Biochemist: A leucine on a helix marks this site on ribulose-phosphate 3-epimerase from the Patescibacteria group, and loops rich in acidic residues lie beside it. The binder is a nanobody.

The target sequence is: MEVIPAIIPKSYEDLRQKISLVKDFSHFVQIDITDGIFVSSTSWPYSDSVWSEGIFLDMPFCNECNFEFDLMIQDPEKTINDWIMEGASKIVVHVESTDNLELLIAELKEKKIEVGLAFNIETPFDLYSHLLDKADFIQLMGIEKIGFQGQAFSEKIFEKIADLRKRKPDVIMSVDGGVNLENAKRLKEAGVNRVAVGSAVFGSKDIKETIEQFKKI

The starting nanobody is: EVQLVESGGGLVQAGGSLRLSCAASGFTYRRLILTWYRQAPGKEREWVAAILSPTVLTYADSVKGRFTISRDNSKNTVYLQMNSLKPEDTAVYYCNVYALERGVIVKAYWGQGTQVTVSS

Computed backbone of the complex, before any changes:
């Protein structure tokens, strides 16, 4: 099972500290960005007054780690070049967040950024059926209230996993939200390729060992 | 509070046209996805078309090029213009609206449906 440590950064320093805990054990770190508009929570950089003035900081450890940005922000096309400039290797776009999804996907692929499309539990694949093949992977949210860590894993995800696999037998499928060692085995058996894991990694007694246990699933 | 009332169904010969209407009232949400679904006898409900936003319209492959979804904001009405109708388009057509808050579908609203019958 591919495992990606996921961080909702409270500040630049929080971001730096959490990356430092996992950078030696994972090629990628997912950075969950929330703007207080698309979801009610606000992460770095939207919680930081320096960012609101258009000043960018280099990502912590940017020469040692690859970044996937999960953009839980309204109209991400308005700032997409900033995320690319931050050195994103992968960008996850929530399908519900923009009216310009197809153009945004095309722009990211032209710039050779790997594109994930994220779906909330209740969002039907039908509404975006022609775009499922244009993404490099599909991310399914395993929690109903996105933008917060520590949310309860929703069993509804298994119906959504089965539906996606029926529509797209070969799609690379990622699950984010509420993932732990117990449910990760069930997710793999259901056909999930990748998991994004927050509190089960960062709240563990041994981060290295926990990451290795996810990899062995 | 929220009401969806479909009209415009009926019997039509193959190759003909119909325009379905859905009168919508009582919505207070800022973001809505306006849809049409259909259900033929003995089959599962099937998505037909959606207005994802004022500028983004999407269609099922089976109806693309023949059906057009639209909205008249002055009458608060959603339409489905159905051209070049085929017997396989025979179904009950449902107006459906997804209400969104902060990127999450918080409620789905359904009309009672209107019958469309296409004779050969």

How do they meet?

Structural biologist: Every structure and binding effect here is a computer prediction, with nothing measured. Numbering runs sequentially along each chain, without an antibody scheme. That leucine is target Leu127, surrounded by the binder's Ile33, Trp47, Leu52 and Tyr98, while CDR3 reaches into the neighbouring loops. Each mutant is made from and compared with the reference, the best design so far.

Biochemist: What does L57I+V104I do?

Structural biologist: The modelled interface is essentially unchanged, so the starting design remains the reference. CDR2 position 57 makes no lasting contact with either side chain. In CDR3, Val104 grazes target Asn120 and Glu144, and the longer isoleucine adds only a brush with Ile146.

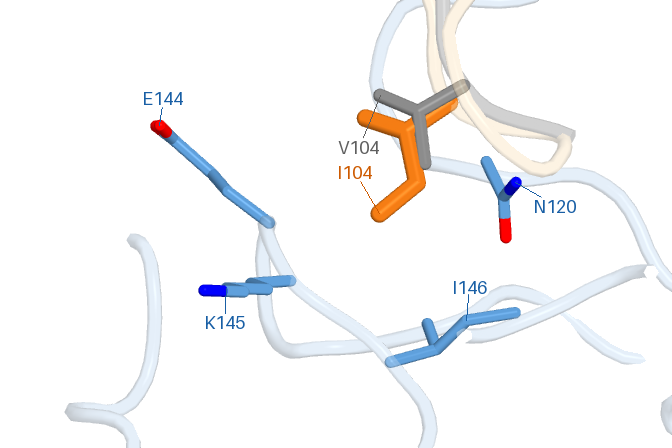
V104I near target Asn120, Glu144, Lys145 and Ile146, with the old side chain gray, the new one orange and target residues blue. Here and below, any dashes link polar atoms that lie close in one sampled model; the text counts only contacts that most of the models share.

Biochemist: And S53V+Y98D+I105E?

Structural biologist: The modelled interface deteriorates sharply, and the binder has no reliable placement. In the reference, Ser53 skims target Asp99, Tyr98 rests on Pro124 and Leu127, and Ile105 lies against Glu122 and Thr123. Replacing two packing side chains with carboxylates probably suits this acidic surface poorly.

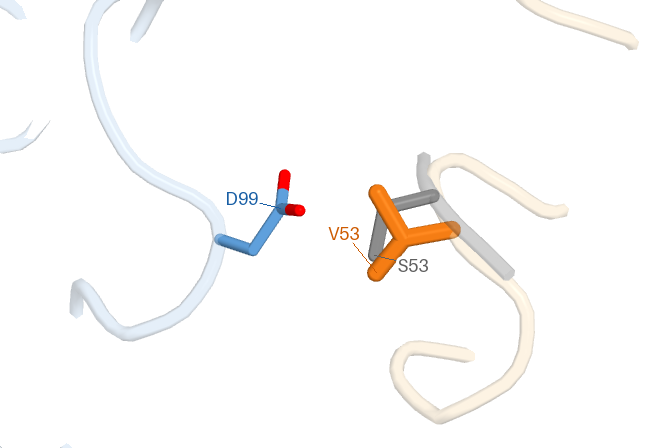
S53V, overlaid on the reference pose, beside target Asp99.

Biochemist: What about R102Q+G103S, in CDR3?

Structural biologist: The modelled interface improves, making this the reference. Arg102 hydrogen-bonds to the backbone of target Gly36 and Ile37 and leans on Ser40, whereas Gln102 only brushes Phe38 and Ser40. Position 103 trades a backbone hydrogen bond to target Asn120 for packing against Phe38. With hydrogen bonds lost, the contacts don't readily explain the gain.

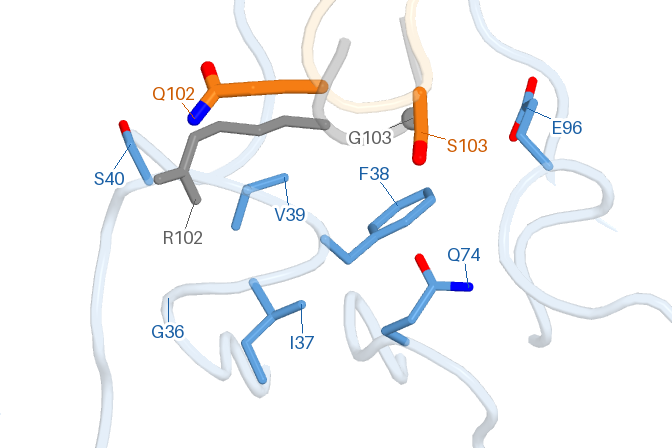
G103S and R102Q with target Gly36 to Ser40, Gln74 and Glu96.

Biochemist: How does L52V+V56S+I105G fare?

Structural biologist: It improves the modelled interface, and all three mutations carry forward. In CDR2, Val52 keeps leucine's contacts with target Leu127 and Tyr128, while position 56 leaves Asp99 and just reaches His130. Gly105 gives up packing against target Glu122 and skims Glu96 and Asn120.

The binder also shifts. Its Arg31 gains a salt bridge to target Asp99, and its Ser53 now nestles against that aspartate, hydrogen-bonding to the backbone instead of the side chain. Binder Ser103 stops packing against Phe38. Smaller side chains may allow this resettling, though no single mutation can be credited.

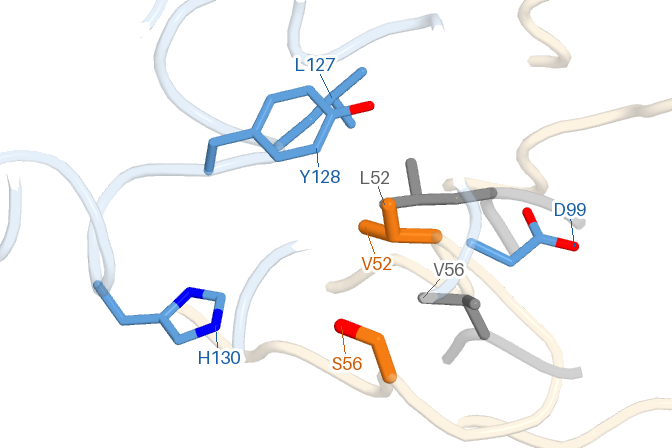
L52V and V56S with target Asp99, Leu127, Tyr128 and His130.

Biochemist: What happens with S53T+P54K+Y98Q?

Structural biologist: There is a large deterioration in the modelled interface, leaving no trustworthy pose. The reference holds target Asp99 with Ser53 and Pro54, and covers Pro124 and Leu127 with Tyr98. Losing proline may loosen CDR2, and glutamine lacks the broad ring that suits a nonpolar patch.

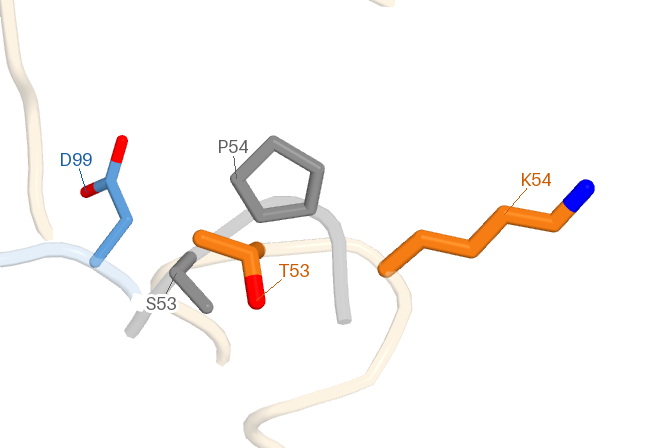
S53T and P54K beside target Asp99.

Biochemist: And V52T+S53N+S103L?

Structural biologist: The modelled interface deteriorates severely, with no dependable pose. In the current reference, Ser103 lies against target Val39 and Lys145, makes backbone-to-backbone hydrogen bonds with Phe38 and Ile146, and bonds to the Ser40 backbone. Leucine may be too bulky for that slot. Thr52 would also bring a hydroxyl to target Leu127, and Asn53 could disturb the bond to Asp99.

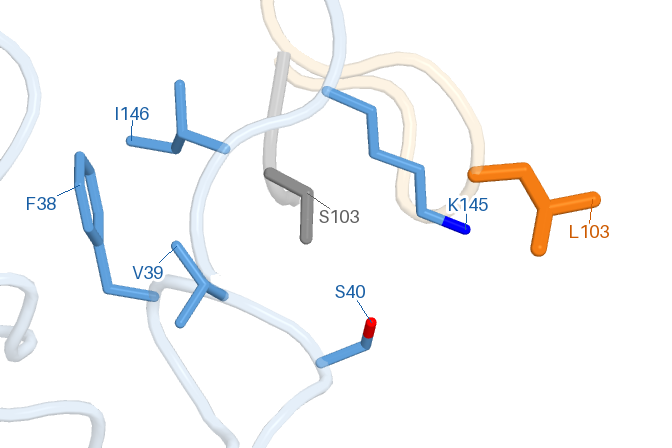
S103L, overlaid on the reference pose, among target Phe38, Val39, Ser40, Lys145 and Ile146.

Biochemist: What comes of R30N+S56H+T58V?

Structural biologist: The modelled interface deteriorates greatly. CDR1 position 30 has no stable contact either way, His56 settles against target Tyr128 and His130, and Val58 still grazes Leu127. Farther off, binder Val104 loses its backbone hydrogen bond to target Asn120, and binder Val106 moves from Glu122 to Glu96. The extra CDR2 packing may come at CDR3's expense.

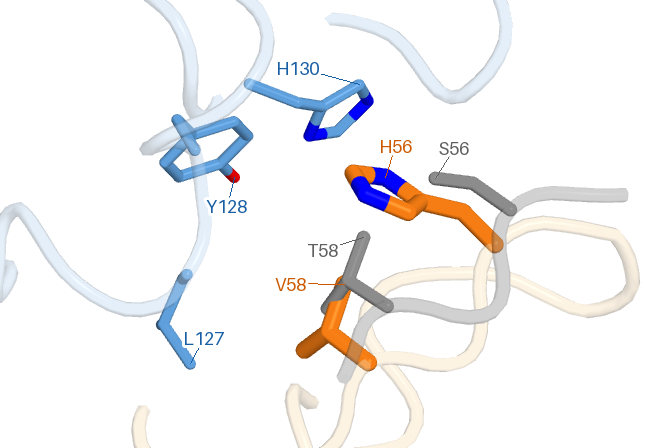
S56H and T58V with target Leu127, Tyr128 and His130.

Biochemist: V52L+S103G+G105I restores three starting residues. What follows?

Structural biologist: A steep deterioration of the modelled interface. Leu52 still covers target Leu127 and Tyr128, and Ile105 meets Thr123. But Gly103 exchanges serine's network for a backbone bond to Asn120. Binder Gln102 loses the bonds it makes in the reference to the Gly36 and Ile37 backbone, and Val104 loses its bond to Asn120. This suggests that the CDR3 tip seats as a unit.

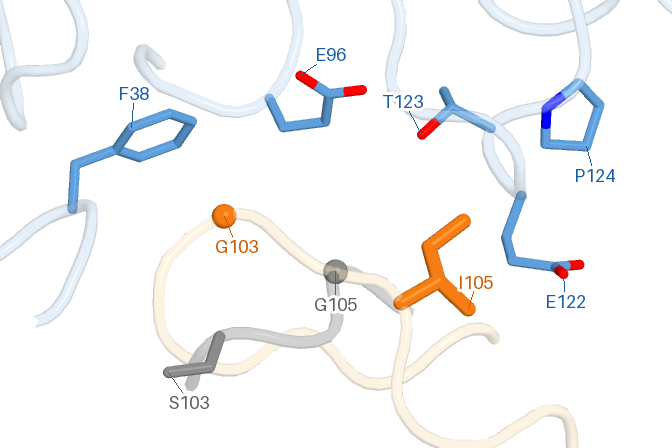
S103G and G105I, with the old binder overlaid on the new pose, near target Phe38, Glu96, Glu122, Thr123 and Pro124.

Biochemist: How about R30T+I33L+V104T?

Structural biologist: Here the modelled interface deteriorates markedly. In CDR1, position 30 stays unengaged and Leu33 keeps isoleucine's contact with target Leu127. Thr104 still lies against target Lys145 but lacks the backbone bond to Asn120. That loss may matter, as may the changed shape at 33.

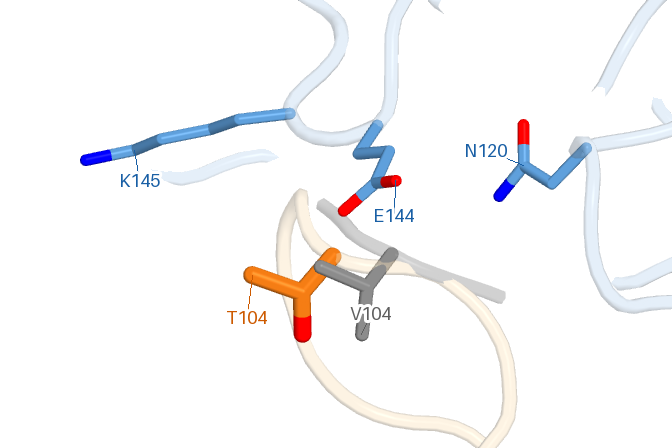
V104T with target Asn120, Glu144 and Lys145.

Biochemist: And A50G+V52L+S53D, all in CDR2?

Structural biologist: The modelled interface deteriorates heavily, and the pose becomes uncertain. In the reference, Ala50 brushes target Leu127, Val52 sits on Leu127 and Tyr128, and Ser53 bonds to Asp99. An aspartate at 53 would put like charges together, a plausible cause, though not an isolated one.

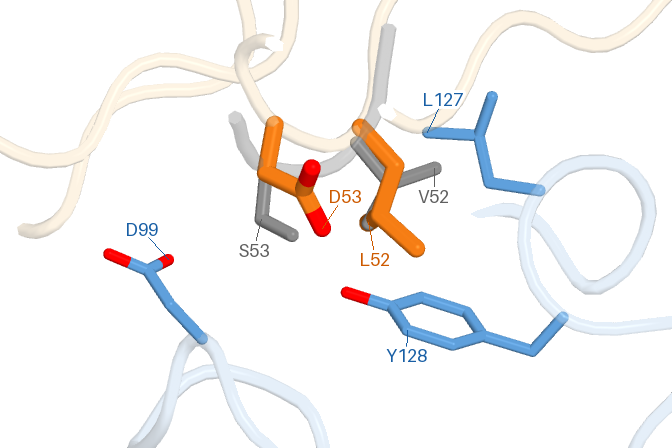
V52L and S53D with target Asp99, Leu127 and Tyr128.

Biochemist: What does T58A+Y98I+S103G give?

Structural biologist: A greatly deteriorated modelled interface, with no convincing placement. Thr58 has only glancing contacts with target Leu127 and His130 to lose. The likelier costs are Tyr98's ring over Pro124 and Leu127, and Ser103's fit between the target loops.

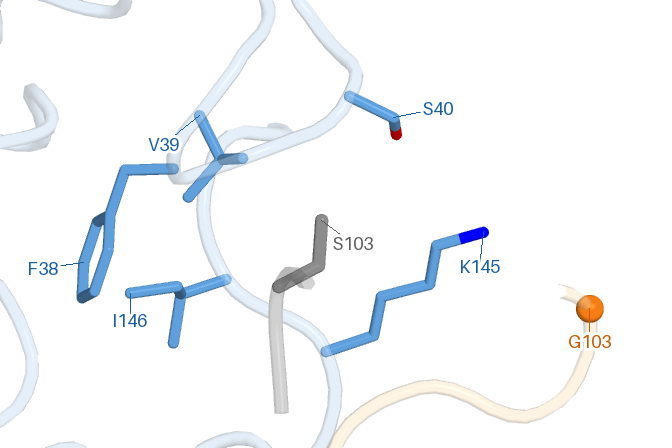
S103G, overlaid on the reference pose, among target Phe38, Val39, Ser40, Lys145 and Ile146.

Biochemist: And L100G+V104L?

Structural biologist: The modelled interface deteriorates substantially. Gly100 loses leucine's packing against target Glu96, and binder Val106 leaves Glu122. Leu104 preserves valine's contacts with target Asn120 and Lys145, so suspicion falls more on the glycine, which could also make CDR3 floppier.

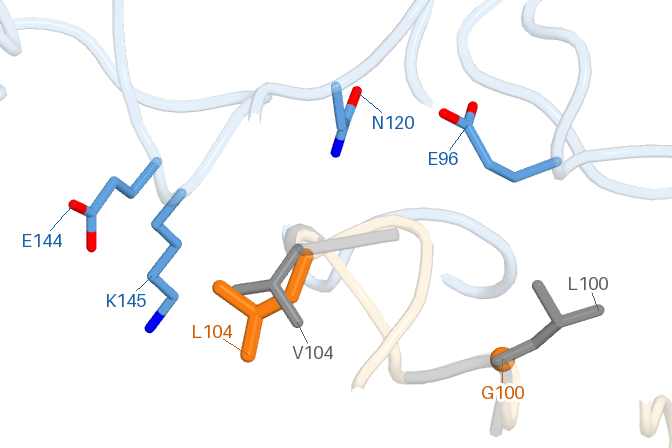
V104L and L100G with target Glu96, Asn120, Glu144 and Lys145.

Biochemist: What of S56A+L100F+S103M?

Structural biologist: With these, the modelled interface deteriorates sharply. Ala56 and Phe100 lose touch with target His130 and Glu96, respectively. Met103 merely skims Ser40 and Lys145, without serine's hydrogen bonds, again suggesting a slot too tight for a long side chain. Binder Val104 loses its Asn120 bond and Val106 leaves Thr123. New packing, by binder Arg31 and Val106 on Glu96 and Trp47 on Leu127, does not compensate.

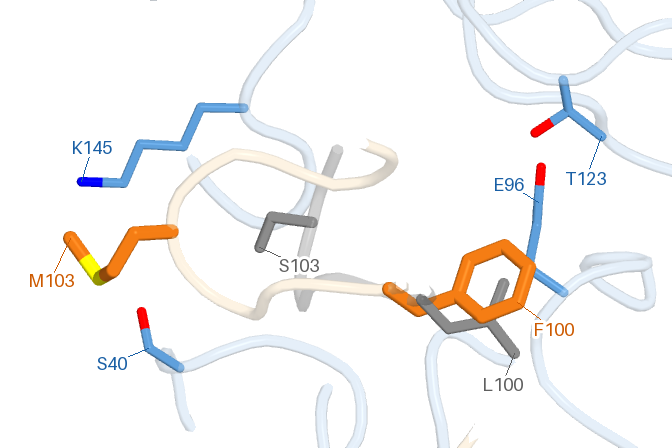
S103M and L100F, with the old binder overlaid on the new pose, near target Ser40, Glu96, Thr123 and Lys145.

Biochemist: How does T58V+L100V+V106L compare?

Structural biologist: The modelled interface improves, and this mutant becomes the reference. Val58 adds a light touch on target Asp126 to those on Leu127 and His130. Val100 eases away from target Glu96, while Leu106 packs there instead of on Glu122 and keeps Thr123. Binder Arg30 gains a salt bridge to target Asp75. The two CDR3 size changes may complement each other, but their effects aren't separated.

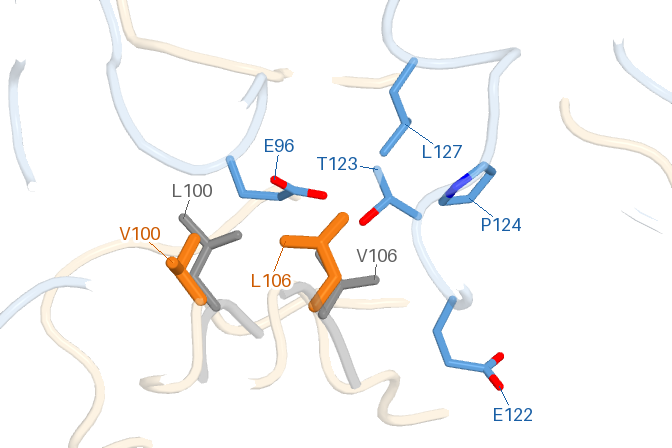
V106L and L100V with target Glu96, Glu122, Thr123, Pro124 and Leu127.

Biochemist: S56G+Y98F removes two hydroxyls. What is the effect?

Structural biologist: The modelled interface deteriorates. Phe98 covers target Pro124 and Leu127 as tyrosine does, while Gly56 loses a faint contact with His130. Binder Val52 also leaves Tyr128, and Ser53 loses its bond to the Asp99 backbone. Glycine may loosen CDR2, although a role for the tyrosine hydroxyl can't be excluded.

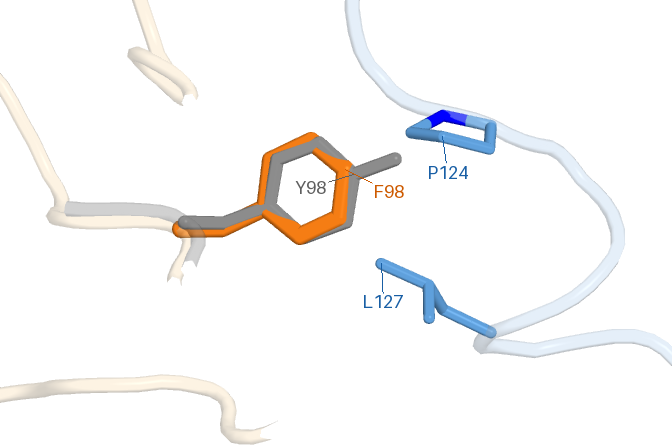
Y98F against target Pro124 and Leu127.

Biochemist: And R31H+Q102I?

Structural biologist: The modelled interface deteriorates a great deal. Arg31 bonds to the backbone of target Glu96 and Thr98 and pairs with Asp99's charge. The shorter, mostly neutral histidine offers only hydrogen bonds to Gln74 and Asp99. Ile102 retains packing against target Ile37, Val39 and Ser40 but loses the bonds to the Gly36 and Ile37 backbone. Either polar loss could contribute.

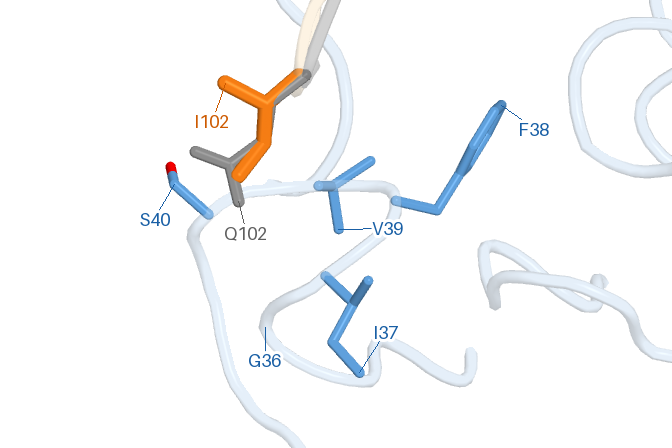
Q102I beside target Gly36 to Ser40.

Biochemist: What happens with V52A+V58I?

Structural biologist: The deterioration in the modelled interface is large. Ala52 hardly reaches target Leu127 and leaves Tyr128, although Ile58 now presses on Leu127. Binder Arg30 loses its salt bridge to Asp75, and Ser53 its bond to Asp99. Added bulk at 58 apparently cannot replace packing at 52.

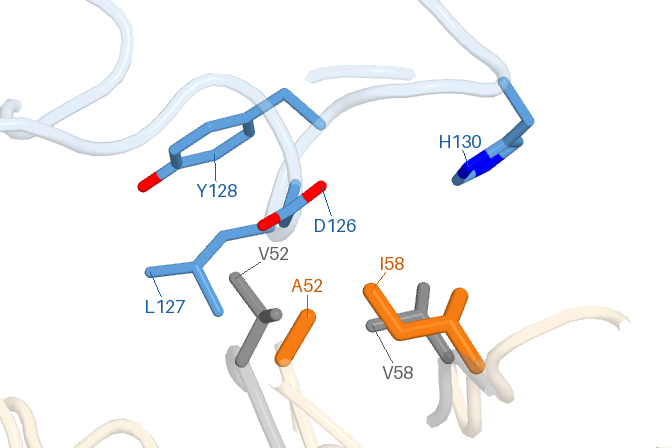
V58I and V52A with target Asp126, Leu127, Tyr128 and His130.

Biochemist: And P54M+V58K+G105R?

Structural biologist: The modelled interface deteriorates drastically, and no reliable pose emerges. In the reference, Pro54 rests on target Asp99, Val58 skims the Leu127 helix, and Gly105 passes close to Glu96 and Asn120. The long replacements may crowd these spots, despite the acidic partners nearby.

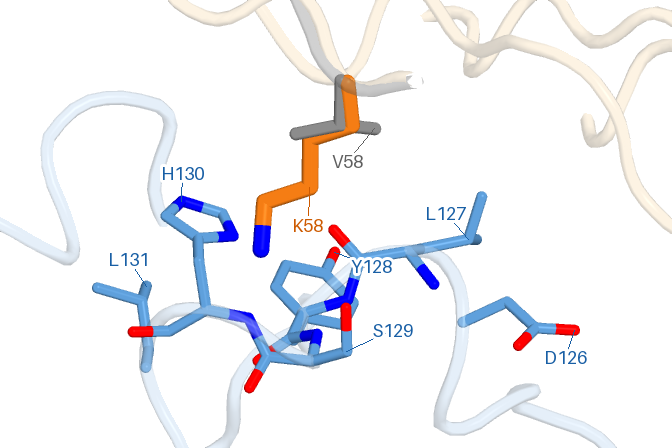
V58K, overlaid on the reference pose, beside target Asp126 to Leu131.

Biochemist: Which design comes out best overall?

Structural biologist: The one carrying L52V+V56S+T58V+L100V+R102Q+G103S+I105G+V106L. Its modelled interface is greatly improved over the start and is predicted with confidence.

Its sequence is: EVQLVESGGGLVQAGGSLRLSCAASGFTYRRLILTWYRQAPGKEREWVAAIVSPTSLVYADSVKGRFTISRDNSKNTVYLQMNSLKPEDTAVYYCNVYAVEQSVGLKAYWGQGTQVTVSS

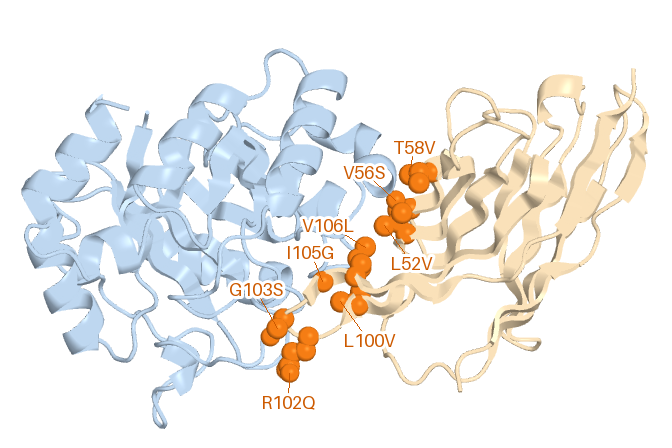
The whole final complex, with the target pale blue, the binder pale orange and side chains that differ from the start as orange spheres.

Biochemist: So what does this target want from a binder?

Structural biologist: The predictions favor nonpolar cover for target Pro124, Leu127 and Tyr128, supplied by binder Ile33, Val52 and the ring of Tyr98, with framework Trp47 against Asp126. For the acidic loops, they favor binder arginines at 30 and 31, pairing with target Asp75 and Asp99, and a compact Ser53 and Pro54 against Asp99.

In CDR3 they favor a snug, hydrogen-bonding tip: Gln102 against the backbone of target Gly36 and Ile37, a small polar Ser103 between the Phe38 and Ile146 loops, and Val104's backbone on Asn120. Binder Gly105 adds no bulk, and Leu106 supplies aliphatic packing against target Glu96 and Thr123.

Because the mutations come in groups, rules for single positions are inferences. With that caveat, the predictions favor avoiding added carboxylates near the target's own, loss of the ring at 98, alanine or a polar residue at 52, and either glycine or a long side chain at 103.